Biochemist: A histidine in a loop, just ahead of a proline, marks this site on YgaV, a putative helix-turn-helix transcriptional regulator. We start with a 72-residue minibinder.

Target: MTSSCCAPAALPAAAIDTDDLAALCKAIGHPARLQLLRHLIKHGDCYFGSLADVLPLAASTISKHVSILKEAGLIEGSSDVQRVCYCVRPERLAQLKAMIGAL

Starting binder: SNKKIQEIVEMISDKDLEEALKDEPEAKKILKEILTMDISEENSEEFDKKVDKFWDLFFDAEWKAYEKKKNQ

How does the binder meet that histidine, His30?

Structural biologist: Through its fourth helix, which also lies against the target's Thr61, Lys64 and His65. Every structure and binding effect here is computed, a plausible guess rather than a measurement. Each mutant is compared with the parent sequence, meaning the best design so far.

Biochemist: The binder's Phe59 packs against the target's His30, Thr61, Lys64, His65 and Ile68. With asparagine in place of Phe59, is predicted binding up, down or flat?

Structural biologist: Down. Asparagine touches His65 and makes a backbone hydrogen bond to His30, but the ring's other contacts go, and the binder's Glu7 and Met11 lose some packing. A small polar group probably covers this surface poorly.

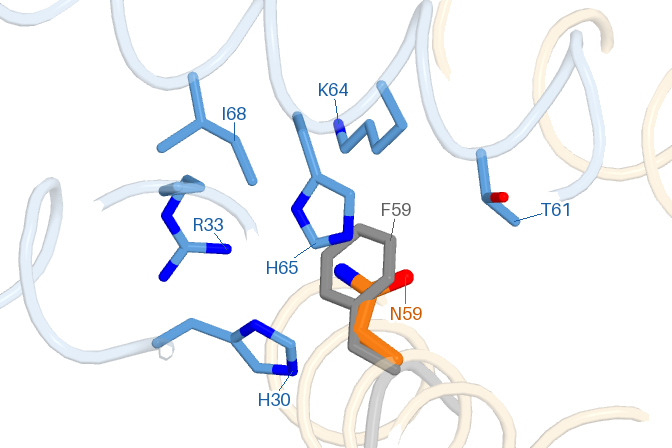
Asparagine in place of Phe59 near the target's His30 and His65, with the old side chain gray, the new one orange and target residues blue. The close-ups each come from a single predicted structure, whose polar contacts are dashed; the description keeps to bonds found in a majority of the models.

Biochemist: Does the mutant with glutamate in place of Phe59, on that same surface, lose predicted affinity?

Structural biologist: Yes, a great deal, and no reliable binding arrangement emerges. Partly burying a charge where the ring sat is presumably costly, even with the target's Lys64 nearby.

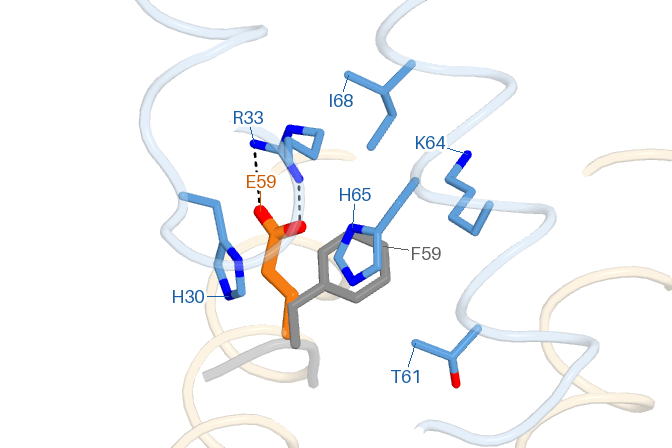
Glutamate in place of Phe59, with the target's His30, Lys64 and His65.

Biochemist: Also on the fourth helix, Glu62 packs against the target's Leu57 and Thr61, and hydrogen bonds to Thr61 and the backbone of Ala58. Would histidine in place of Glu62 help or hurt?

Structural biologist: Hurt, badly, in the prediction, which leaves the binder's placement uncertain. A rigid ring probably cannot reproduce the carboxylate's hydrogen bonds.

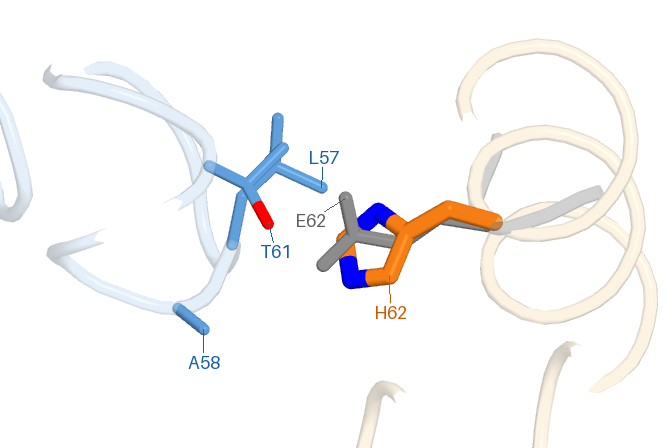
Histidine in place of Glu62, with the target's Leu57, Ala58 and Thr61.

Biochemist: Back to the ring between the target's His30 and Ile68. Is modelled binding up, down or flat with tyrosine in place of Phe59?

Structural biologist: Down, with no trustworthy arrangement to inspect. Tyrosine adds only a hydroxyl, so I suspect there is little room for extra length or polarity.

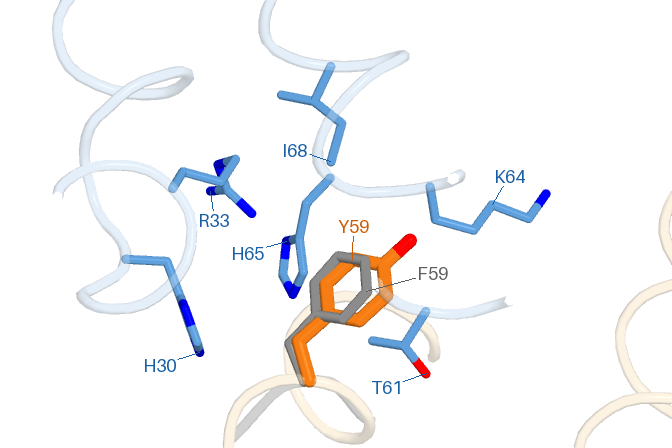
Tyrosine in place of Phe59, with the target's His30, His65 and Ile68.

Biochemist: Does methionine in place of Glu62, the hydrogen bonding partner of the target's Ala58 and Thr61, cost predicted affinity?

Structural biologist: Yes, heavily, and again the complex is poorly defined. Methionine offers similar reach but no carboxylate. Taken with histidine, that suggests packing alone is not enough here.

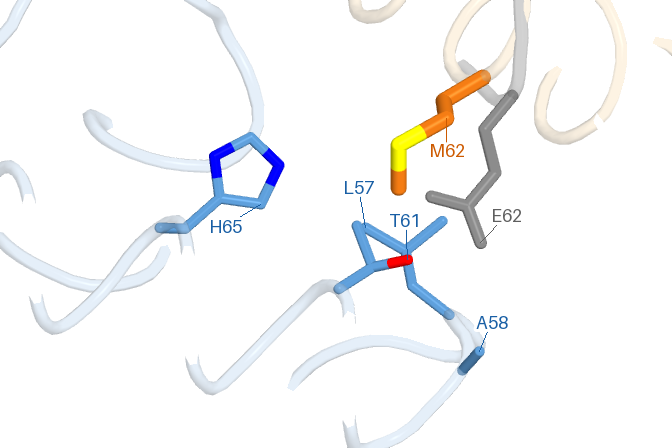
Methionine in place of Glu62, laid onto the parent's pose beside the target's Leu57, Ala58 and Thr61.

Biochemist: On the binder's first helix, Glu7 leans on the target's Lys64 and forms a salt bridge with it. Would tyrosine in place of Glu7 help or hurt?

Structural biologist: It is predicted to hurt. The bulky ring may fit poorly, but without a dependable structure I cannot separate that from the loss of charge.

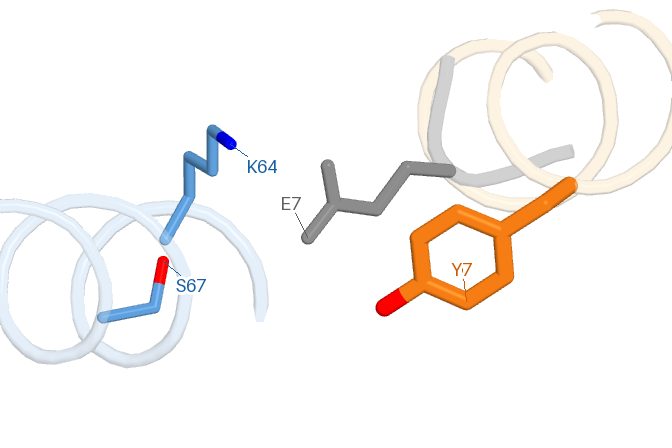
Tyrosine in place of Glu7, laid onto the parent's pose near the target's Lys64 and Ser67.

Biochemist: Now leucine in place of Phe59, whose ring spans the target's His30, Thr61, Lys64, His65 and Ile68. Up, down or flat?

Structural biologist: Up, by a large predicted margin, and this becomes the parent sequence. Leucine packs against Thr61 and His65, with a backbone hydrogen bond to His30. The binder's Leu17 and Phe58 now reach Thr61, while Glu7 and Met11 give up some packing. Asparagine makes that backbone bond too, so the likelier explanation is a compact, nonpolar side chain that lets the helix seat better.

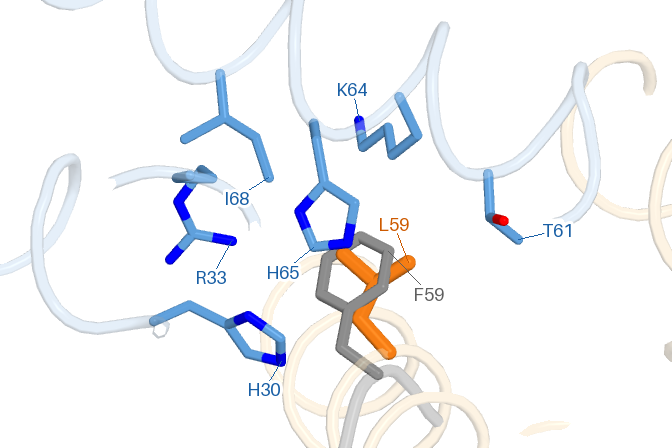
Leucine in place of Phe59, with the target's His30, Thr61 and His65.

Biochemist: Asn2, at the start of the first helix, has no lasting contact with the target. Does arginine in place of Asn2 lower the expected affinity?

Structural biologist: No, it is predicted to hold about level. Arginine finds no partner either, so the parent sequence stays.

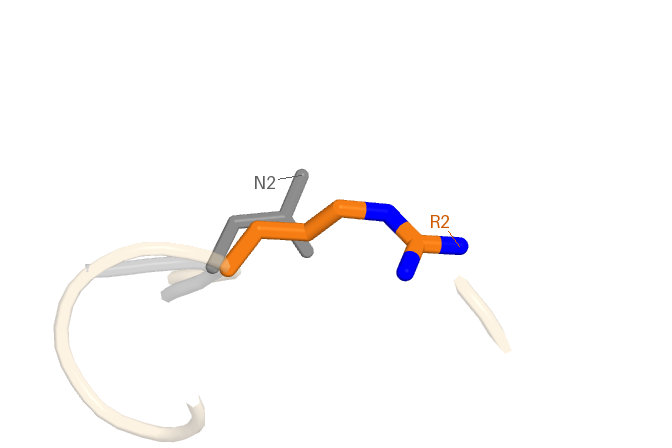
Arginine in place of Asn2, with no target residue close enough to draw.

Biochemist: Ile8, on the same helix, is also off the interface. Would leucine in place of Ile8 help or hurt?

Structural biologist: Neither, really, as modelled. Leucine stays off the target. The binder's Lys3 and Glu7 gain hydrogen bonds to the target's Ser67, Lys3 pairs with its Glu71, and Leu17 leaves Thr61. Extra polar contacts evidently need not improve a design.

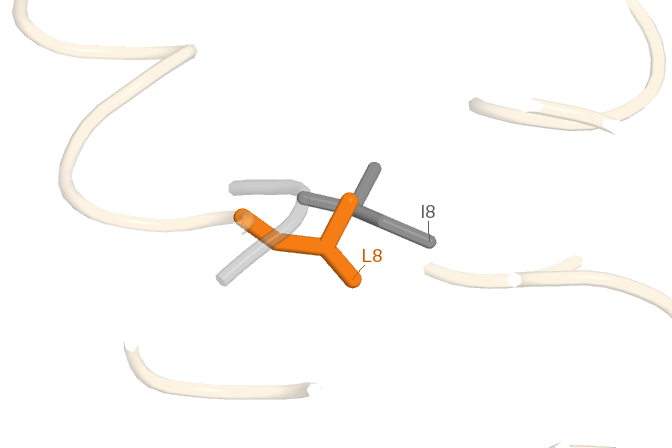
Leucine in place of Ile8, with no target residue within drawing range.

Biochemist: Further along, Glu10 has no steady partner on the target. Is predicted binding up, down or flat with alanine in place of Glu10?

Structural biologist: Flat. Alanine makes no regular contact, and the binder's Trp63 slips off the target's Leu55 at no apparent cost.

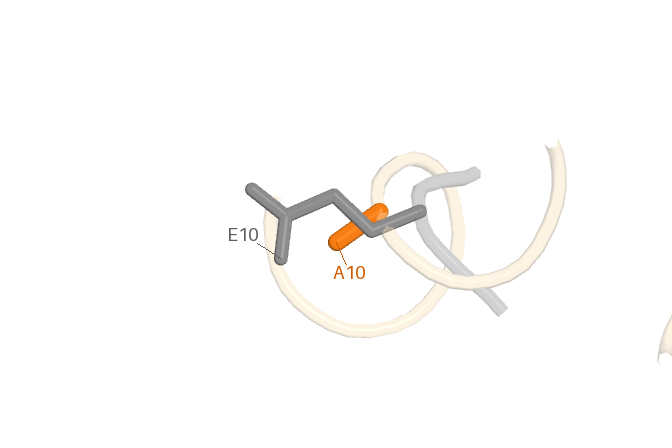
Alanine in place of Glu10, with no target residue near enough to show.

Biochemist: Glu67 lies late in the binder's fourth helix, without consistent target contact. Does the mutant with leucine in place of Glu67 lose affinity?

Structural biologist: No, predicted affinity is preserved. Leucine doesn't engage the target either, and a hydrophobic group presumably adds little without a surface to bury against.

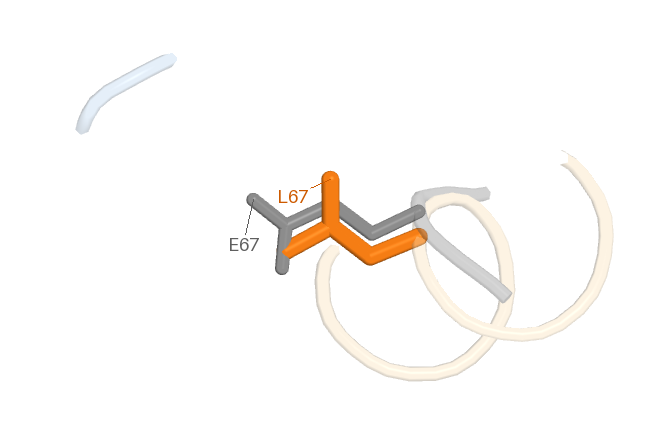
Leucine in place of Glu67, with no target residue close enough to appear.

Biochemist: The binder's Phe58 rests on the target's Thr61. Would tyrosine in place of Phe58 help or hurt?

Structural biologist: Neither, the prediction says. The ring still rests on Thr61, apparently with room for the hydroxyl. The binder's Leu17 comes away from Ala58 and Thr61 with no evident penalty.

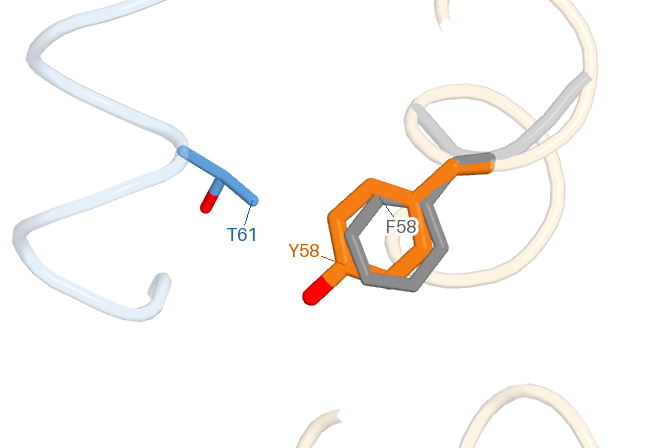
Tyrosine in place of Phe58, with the target's Thr61.

Biochemist: Trp63, on the fourth helix, covers the target's His30, Pro31, Ala32, Leu55 and Leu57. With histidine in place of Trp63, is computed binding up, down or flat?

Structural biologist: Down. Histidine keeps only His30 and Pro31, and the binder's Leu17 and Phe58 lose their contacts too. The smaller, more polar ring probably cannot span this largely hydrophobic patch.

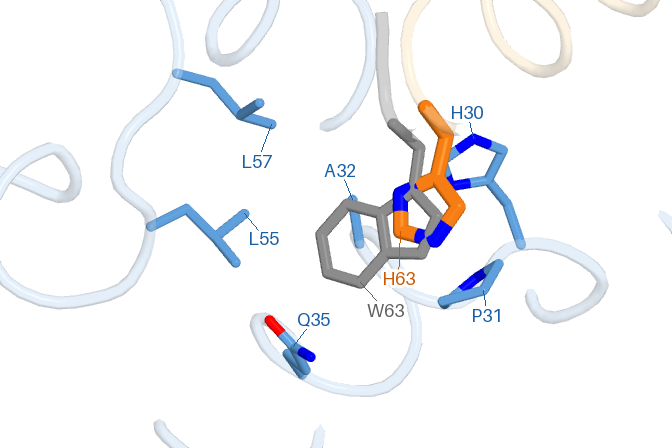
Histidine in place of Trp63, with the target's His30, Pro31, Ala32, Leu55 and Leu57.

Biochemist: Glu7 still forms its salt bridge with the target's Lys64. Does lysine in place of Glu7 cost affinity?

Structural biologist: No, predicted affinity barely moves. The bridge is gone, and lysine just grazes the target's Ser63. So the charge pair looks dispensable in this parent sequence. Tyrosine's setback may reflect its shape, or the earlier Phe59 background.

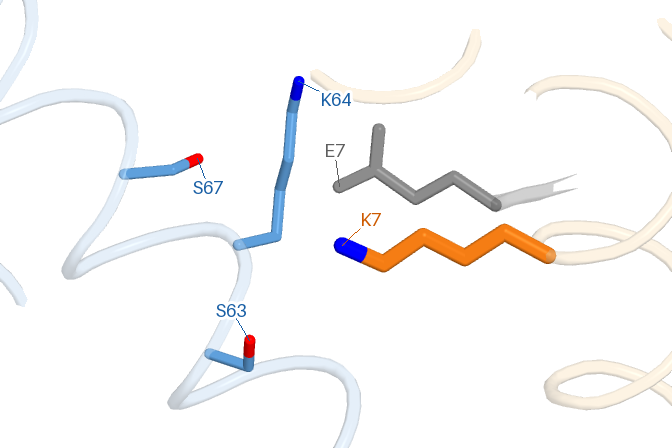
Lysine in place of Glu7, with the target's Ser63, Lys64 and Ser67.

Biochemist: On the binder's second helix, Leu17 packs against the target's Ala58 and Thr61. Would alanine in place of Leu17 help or hurt?

Structural biologist: Help, greatly, in the prediction, so it joins Leu59 in the parent sequence. Alanine only brushes Ala58 and Ser60. The binder's Lys3 now reaches the target's Ser67 and Glu71, and Glu7 packs against Lys64 again. Removing bulk may let the binder settle better. The contacts don't fully explain it, though, since the same Lys3 interactions bring no gain in the Leu8 mutant.

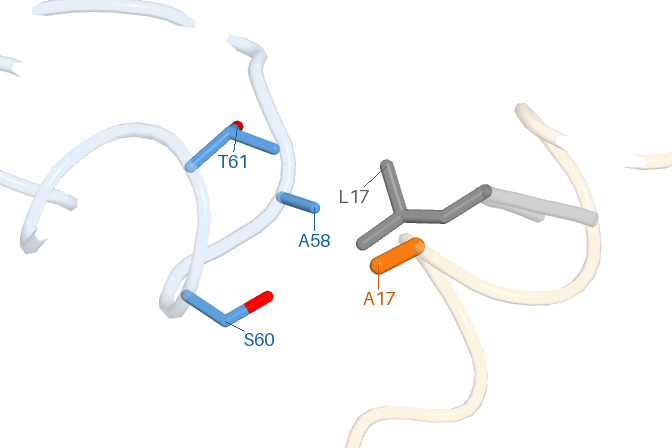
Alanine in place of Leu17, with the target's Ala58, Ser60 and Thr61.

Biochemist: The binder's Leu59 packs against the target's Thr61 and His65, with its backbone bonded to His30. Up, down or flat with alanine in place of Leu59?

Structural biologist: Sharply down, as predicted binding goes. Alanine keeps the backbone bond and touches His30, but leaves Thr61 and His65. The binder's Met11 and Trp55 pick up contacts in that area, while Lys3 loses its partners and Glu7 its packing. A methyl group seems too small to fill the space.

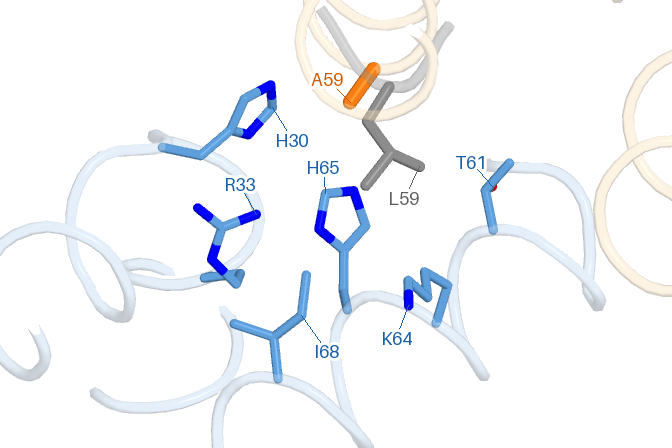
Alanine in place of Leu59, with the target's His30, Thr61 and His65.

Biochemist: Asp16, on the binder's second helix, touches the target's Ala58. Does proline in place of Asp16 lose predicted affinity?

Structural biologist: No, it stays about the same, and the substitution is not kept. Proline also touches Ala58, and is probably tolerated because it sits near the start of the helix.

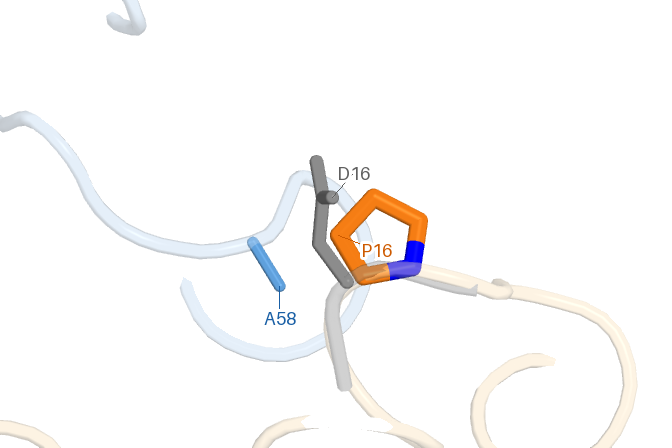
Proline in place of Asp16, with the target's Ala58.

Biochemist: Which design comes out best overall?

Structural biologist: The one with leucine in place of Phe59 and alanine in place of Leu17. It is predicted to bind far better than the start, with a confidently modelled interface.

Final binder: SNKKIQEIVEMISDKDAEEALKDEPEAKKILKEILTMDISEENSEEFDKKVDKFWDLFLDAEWKAYEKKKNQ

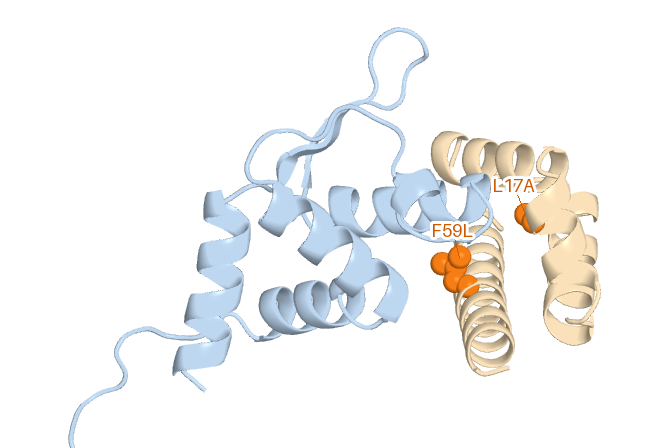
The whole final complex, with the target pale blue, the binder pale orange and the changed side chains, Ala17 and Leu59, as orange spheres.

Biochemist: So what does this target want from a binder?

Structural biologist: The predictions favor an interface built on the binder's fourth helix. Position 59 wants a medium-sized nonpolar side chain against the target's Thr61 and His65, with leucine ahead of aromatic, polar, charged or tiny alternatives. Position 62 wants glutamate, bonding to Thr61 and the Ala58 backbone. Position 63 wants tryptophan's broad ring, reaching from His30 and Pro31 to Leu55 and Leu57. On the second helix, position 17 does better small.

Around that core, the binder's Asp14 bonds to the target's Ser60, Trp55 packs against Lys64, and Tyr66 against Pro56 and Leu57, though no substitution tests them. Changes off the interface make little predicted difference, as does reversing the charge at position 7. The predictions argue against tyrosine at 7, bulk at 17, a smaller ring at 63 and, most strongly, replacing Glu62 or putting glutamate or alanine at 59.